The starting design is a 117-residue nanobody against an H15 domain-containing protein from Candidatus Nitrosopelagicus sp. It lies against a helical face of the target, using CDR1, CDR2 and several framework residues, while CDR3 reaches the neighbouring strands and loop. All structures and outcomes here are computed predictions, with no binding measurements behind them.

Target sequence: MVFKKPKIPTKDVMKYIEKKKTVTYLQLVSKFCSNERDTELRNFVAHNLRQKIYLQINRGTLKRVSKGKYKFNHN

Starting binder: QVQLAESGGGLVQPGGSLRLSCSASGGTFRSYDLGWYRQAPGKQRELVASIGSSSSSYTNYADSVKGRFTISRDNVEKRVYLEMNNLKPEDTAVYYCNAFSPDTGYWGQGTQVTVSS

Predicted complex (target, then binder):
Amino acid sequence: MVFKKPKIPTKDVMKYIEKKKTVTYLQLVSKFCSNERDTELRNFVAHNLRQKIYLQINRGTLKRVSKGKYKFNHN
Amino acid sequence: QVQLAESGGGLVQPGGSLRLSCSASGGTFRSYDLGWYRQAPGKQRELVASIGSSSSSYTNYADSVKGRFTISRDNVEKRVYLEMNNLKPEDTAVYYCNAFSPDTGYWGQGTQVTVSS
């Protein structure tokens, strides 16, 4: 099934993480994905969220500090 | 620990096709989201295509590649593929295989794709 799907703006995710200093994956899901009532759309938005996290870790702006836990990386 | 190895890159003319492959070893392959990202000189790494971990029913494509590229995964052989058709000079980049979950993540070392006359 193909969806026309909203994408979470990366800047909003990074602002939230920067404000919180350290977040869990579940906190990010609750903030950015839980408002979708359609389960399939919610799963797609969660997939989009994970892709943003992966990319920011590669770019060095996020650091995985433990399983499912991330912090904003100043250096 | 998962190790990823990309293959299938090369030099191709505009309008041509390539099929990238990425093999995974170690770890539990089925539990990862898989993706292809690319990075052109002077640009940030960007998503090309991704496929979800749960039954592989969800795919996502960059707008610039929709209709031309297809991502797929083979959970038995632990591979992810990117079929690239109607290639354009703008597709020139290093392509990276990616396997990630909330708990951990891995990148391959990349394979060069060059689209030029």

Numbering is sequential along each chain, with no antibody scheme applied. Binder Asp33 forms a salt bridge with target Arg50 and a hydrogen bond to target Tyr54, which also meets binder Phe100. Binder Pro102 nestles against target Tyr25 and Arg50, binder Ser50 hydrogen-bonds to target His47, and the framework covers target Leu55, Asn58 and Arg59. Each mutant is made from the parent, meaning the best design so far, and its replacements carry forward only if it beats that parent.

## Mutant 1

For Y58T, P102I and G105T, the model expects binding to fall sharply, and it finds no reliable pose. In the parent, binder Tyr58 rests on target Glu40 and Asn43, and the backbone of binder Pro102 hydrogen-bonds to target Arg64, Gly68 and Tyr70. Threonine offers less surface than tyrosine and isoleucine lacks proline's backbone constraint, so both patches may suffer.

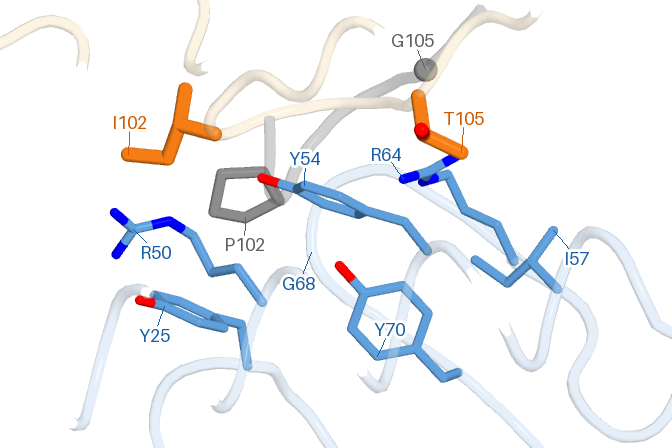
P102I and G105T laid onto the parent's pose near target Tyr25, Arg50 and Arg64, with old side chains gray, new ones orange and target residues blue. Dashes in these pictures mark polar contacts in a single prediction; a bond that most other predictions lack is treated as absent in the text.

## Mutant 2

The predicted binding call for D33T with F100D is a large loss. Threonine cannot reproduce the salt bridge to target Arg50, and aspartate puts a charge where a ring lay against target Tyr54. Either could explain why the mutant has no convincing placement.

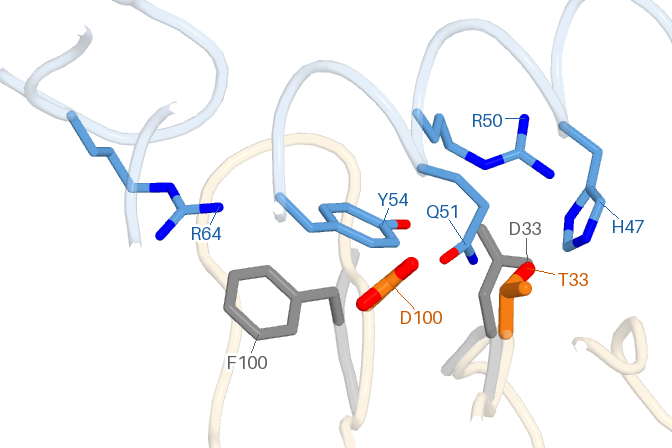
D33T and F100D overlaid on the parent's pose, with target His47, Arg50 and Tyr54.

## Mutant 3

Assuming the binder acquires D33Y, Y58A and F100Y, the complex is predicted to be far less stable. The new contacts are uncertain. Binder position 100 stays aromatic this time, so suspicion falls more on losing the charge facing target Arg50 and the ring against target Glu40 and Asn43.

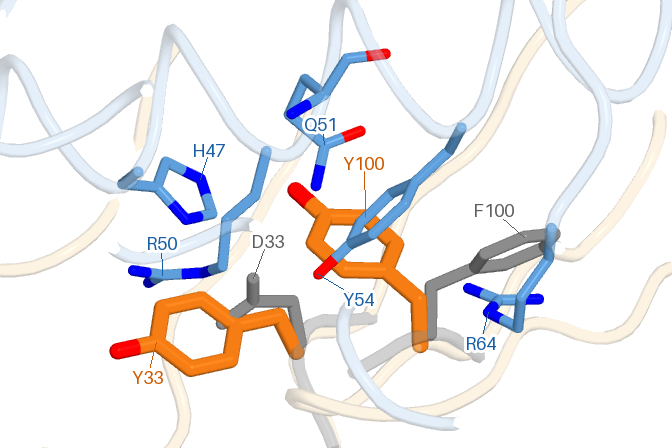
D33Y and F100Y on the parent's pose, beside target Arg50 and Tyr54.

## Mutant 4

For I51Y with Y58W, the model expects binding to rise. Binder Trp58 keeps the packing against target Glu40 and Asn43, extends it to target Lys5 and Phe44, and hydrogen-bonds to the Glu40 backbone. A broad indole with an NH donor suits this mixed surface. Binder position 51 only grazes target His47 before and after, making tryptophan the likelier contributor, though the two are not tested apart. Both carry forward.

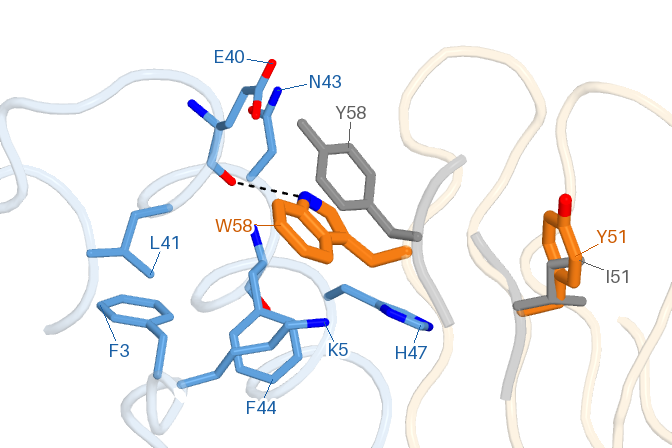
Y58W and I51Y among target Lys5, Glu40, Asn43, Phe44 and His47.

## Mutant 5

The computed call for D33V, P102F and T104Q is a large loss of binding. No dependable pose emerges. Valine leaves target Arg50 without its charged partner, and phenylalanine may be too bulky for proline's place beside target Tyr25.

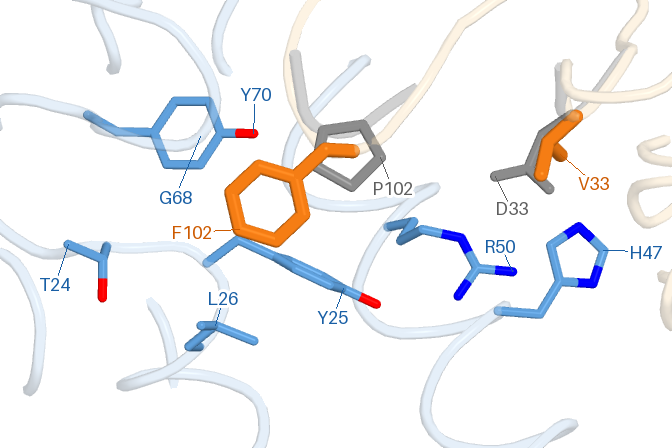
P102F and D33V superposed on the parent's pose, near target Tyr25, His47 and Arg50.

## Mutant 6

With S56K and S101T, the complex is expected to be less stable. Binder Lys56 finds no lasting partner, and Thr101 loses the backbone hydrogen bond that serine made to target Arg64. Binder Asp33 trades its contacts with target Tyr54 for target His47, and binder Phe100 loses its backbone bond to the same tyrosine. The branched threonine may be nudging CDR3 out of position.

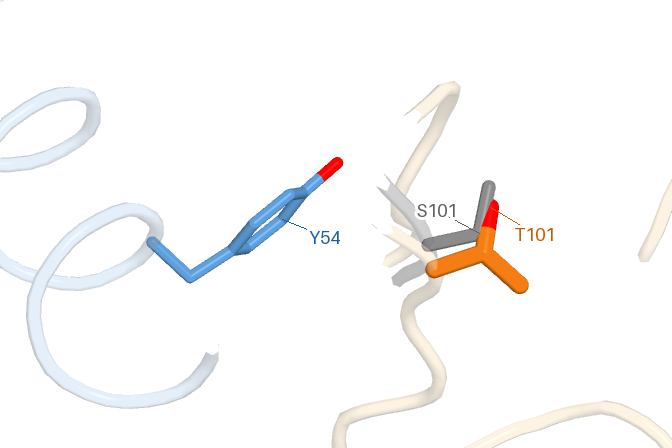
S101T beside target Tyr54.

## Mutant 7

For Y51G, N98I and D103S, the model expects a steep drop in binding and cannot place the binder reliably. Binder Asp103 had sat against target Lys67 and hydrogen-bonded with target Arg64 and Gly68, a basic neighbourhood that plausibly favors an acid. Binder Tyr51 and Asn98 hardly reach the target, so any effect there may come through loop support.

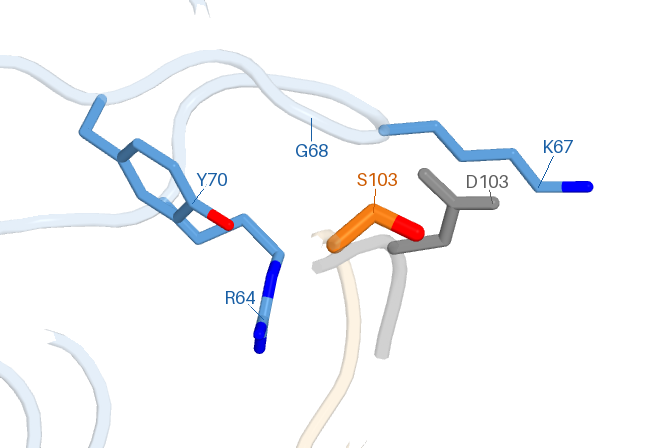
D103S on the parent's pose, with target Arg64, Lys67 and Gly68.

## Mutant 8

The binding prediction for W58M, P102F and D103E is a large loss, with the pose left uncertain. Methionine lacks the flat ring that covered target Phe44, phenylalanine removes the proline constraint in CDR3, and glutamate keeps the charge near target Lys67 but holds it farther out. Their effects cannot be separated.

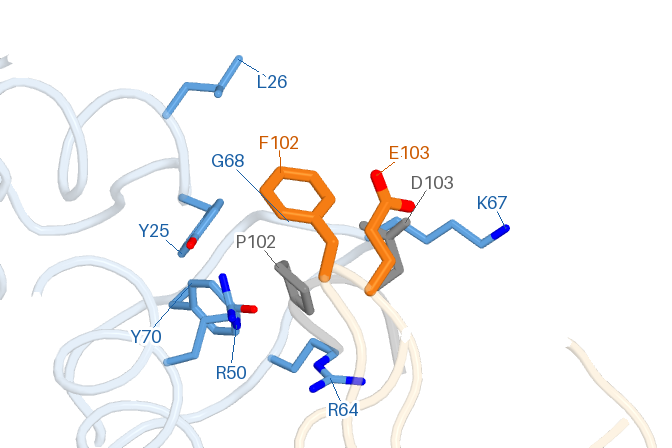
P102F and D103E near target Tyr25, Arg50, Arg64 and Lys67.

## Mutant 9

Given S56Q, F100G and S101N, the modelled complex becomes more stable. Binder Gln56 is long enough to hydrogen-bond to target Arg50, which serine only brushed. Binder Gly100 gives up ring packing on target Tyr54 but keeps its backbone bond there, while binder Asn101 makes backbone bonds to target Tyr54 as well as Arg64. In this combination the phenyl ring appears dispensable. This mutant becomes the parent.

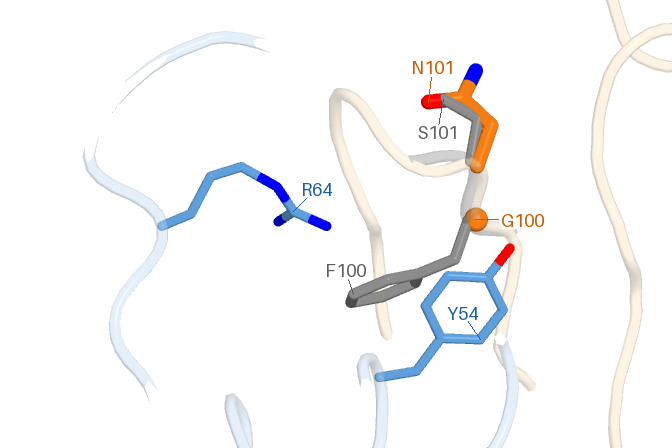
S101N and F100G with target Tyr54 and Arg64.

## Mutant 10

For D33S with S50R, the model expects much weaker binding and settles on no clear pose. The small binder Ser50 had hydrogen-bonded to target His47 and Gln51. Arginine probably crowds that spot, and it adds positive charge just as D33S removes the acid paired with target Arg50.

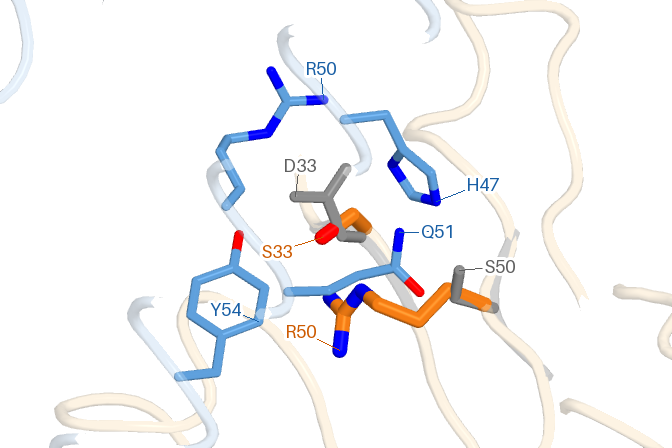
D33S and S50R overlaid on the parent's pose, facing target His47, Arg50, Gln51 and Tyr54.

## Mutant 11

The predicted call for G52N, T59I and T104N is a large loss of binding. In the parent, binder Thr59 makes a backbone bond to target Lys5, while binder Gly52 and Thr104 only skim the target. With no trustworthy new pose, these contacts explain little, though glycine may allow a CDR2 shape that asparagine disturbs.

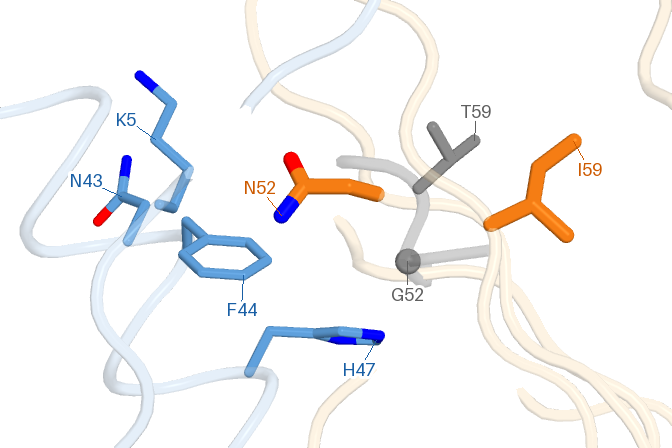
G52N and T59I near target Lys5, Phe44 and His47.

## Mutant 12

If the binder takes D33Y, W58F and N98I, the complex is predicted to be much less stable. Its geometry is unresolved, but the salt bridge to target Arg50 is again impossible. Phenylalanine is also smaller than tryptophan and has no donor for the backbone of target Glu40.

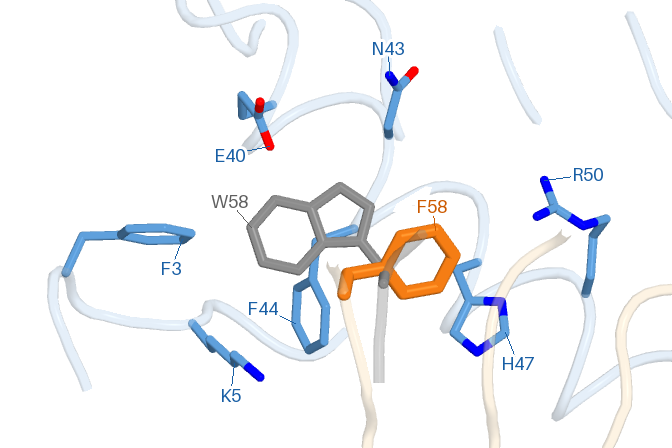
W58F on the parent's pose, among target Phe3, Lys5, Glu40 and Phe44.

## Mutant 13

For G52K with W58Y, the model expects binding to fall a long way, leaving no credible pose. Tyrosine at binder position 58 made a defined contact in the starting design, so lysine is the stronger suspect. It puts a long, positive side chain near target His47, where glycine had none.

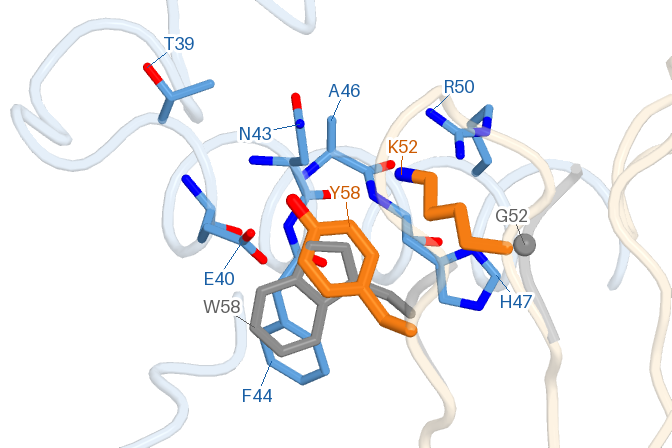
W58Y and G52K superposed on the parent's pose, near target Glu40, Phe44, His47 and Arg50.

## Mutant 14

The computed binding call for D33W, G52Y and N101L is a heavy loss. The binder cannot be placed with confidence, but large rings at its positions 33 and 52 would plausibly compete for room around target His47, besides costing the salt bridge to target Arg50.

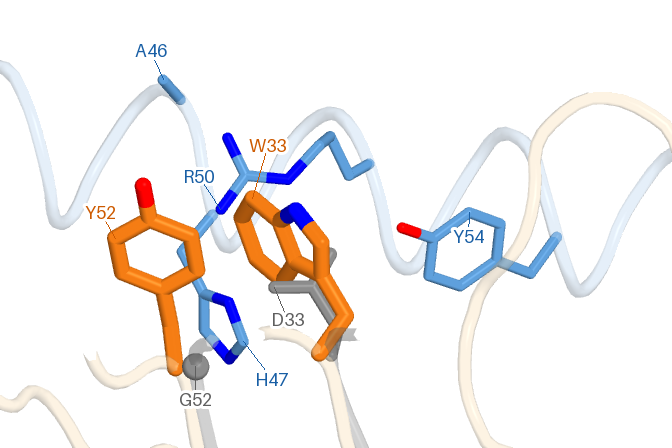
D33W and G52Y on the parent's pose, beside target His47, Arg50 and Tyr54.

## Mutant 15

Assuming N101Y and P102A, the complex is expected to be far less stable, and its pose is uncertain. In the parent, this stretch of binder backbone bonds to target Tyr54, Arg64 and Tyr70. Alanine may loosen it and cover less of target Tyr25, while the added tyrosine may be hard to accommodate.

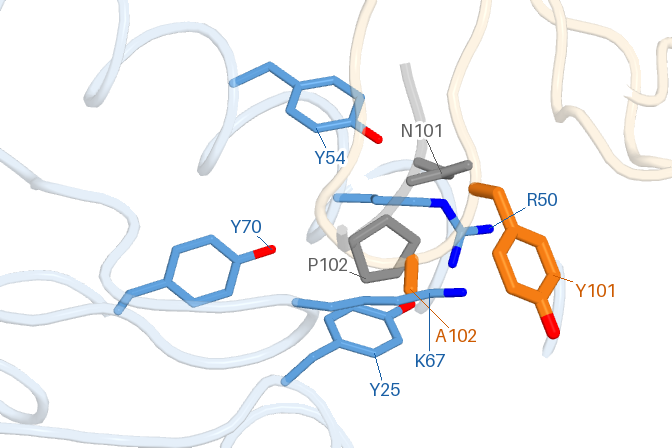
P102A and N101Y with target Tyr25, Arg50, Tyr54 and Tyr70.

## Mutant 16

For Y51N, G52P and N98V, the model expects a sharp fall in binding and offers no firm pose. All three parent residues make only glancing contact, so lost interactions do not account for it. Exchanging flexible glycine for restrictive proline could distort CDR2.

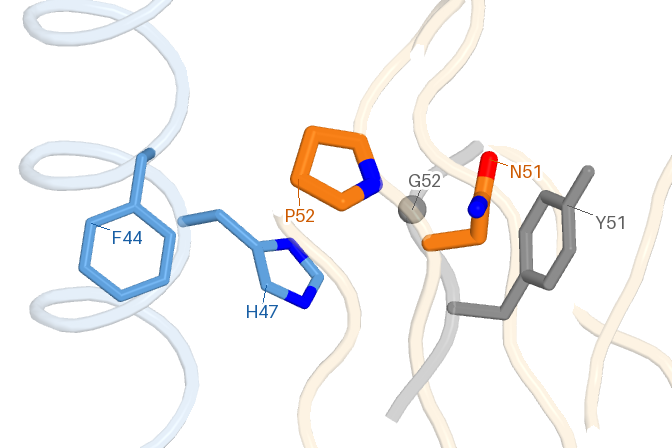
G52P and Y51N near target Phe44 and His47.

## Mutant 17

The binding prediction for Y51L, G52E and T59R is a large loss, again without a reliable pose. Binder position 52, next to target His47, has now had acidic, basic, polar, aromatic and cyclic residues in poor mutants. That suggests a limit of space or backbone shape more than charge, although other replacements always come along.

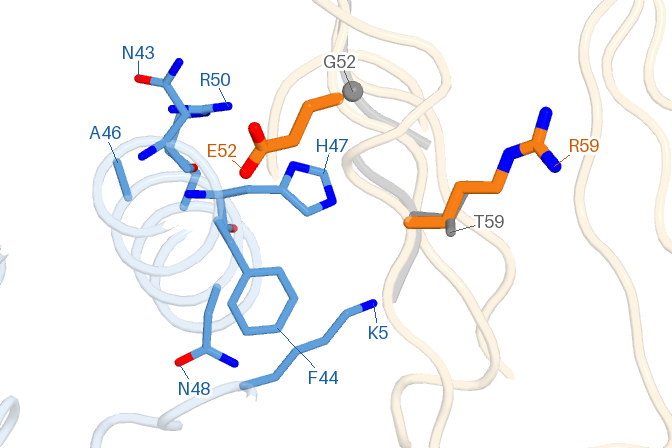
G52E and T59R overlaid on the parent's pose, with target Lys5, Phe44 and His47.

## Mutant 18

With S31N, T59P and T104G, the complex is predicted to be more stable. The contacts do not explain why. Binder Asn31 and Pro59 have no persistent target partner, and binder Gly104 only grazes target Arg64. The backbone bonds from binder position 59 to target Lys5, and from binder Asn101 and Asp103 to target Arg64, disappear, as does binder Trp58's packing on target Asn43. Proline and glycine might instead favor the bound loop shapes. All three replacements are kept.

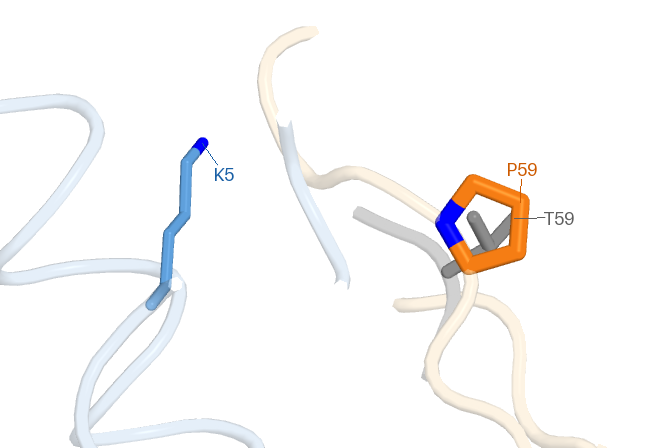
T59P beside target Lys5.

## Mutant 19

For G100R, N101W and G104K, the model expects binding to drop steeply, with no convincing pose. Binder Gly100 and Asn101 had held target Tyr54 through backbone bonds. The larger side chains may disrupt that approach, and they bring positive charge toward target Arg50 and Arg64.

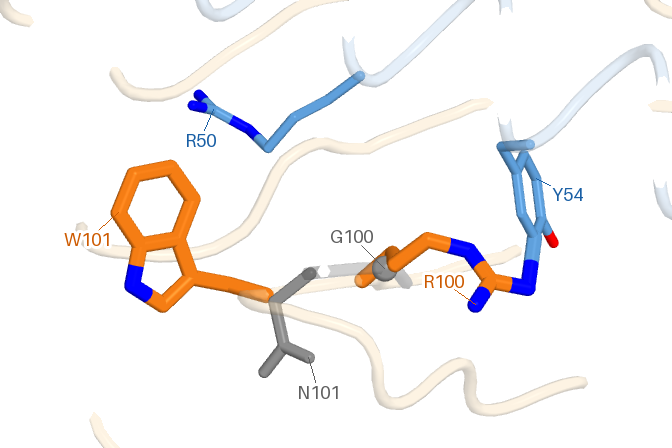
G100R and N101W near target Arg50 and Tyr54.

## The resulting design

The best design is mutant 18, which carries S31N, I51Y, S56Q, Y58W, T59P, F100G, S101N and T104G. It is predicted to bind far better than the starting design, and its interface is modelled with confidence.

Final binder: QVQLAESGGGLVQPGGSLRLSCSASGGTFRNYDLGWYRQAPGKQRELVASYGSSSQSWPNYADSVKGRFTISRDNVEKRVYLEMNNLKPEDTAVYYCNAGNPDGGYWGQGTQVTVSS

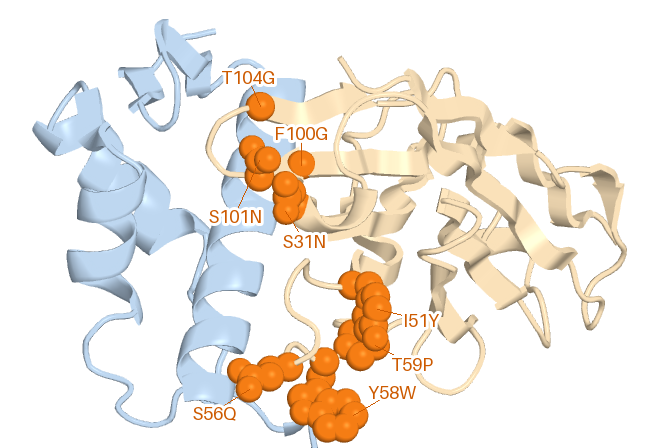
The whole final complex, with the target pale blue, the binder pale orange and side chains that differ from the start as orange spheres.

## What this target wants

Every mutant combines replacements, so preferences at single positions are inferences. The predictions favor binder Asp33 to pair with target Arg50 and Tyr54, and a small polar residue like binder Ser50 against target His47 and Gln51. In CDR3 they favor Gly100 and Asn101 offering backbone bonds to target Tyr54, then binder Pro102 against target Tyr25 and binder Asp103 beside target Lys67.

Tryptophan is the favored choice at binder position 58, although its final packing narrows to target Lys5. The unchanged framework supplies much of the rest, with binder Tyr37, Gln44, Arg45 and Trp107 covering target Tyr54, Leu55, Asn58 and Arg59, and binder Asn60 hydrogen-bonding to target Lys7 and Gln51.

The predictions argue against replacing binder Asp33, Gly52 or Pro102, since every mutant that does so fares far worse. They also discourage branched hydrophobic residues at binder position 98, bulky ones at 101, and extra positive charge facing this already basic surface.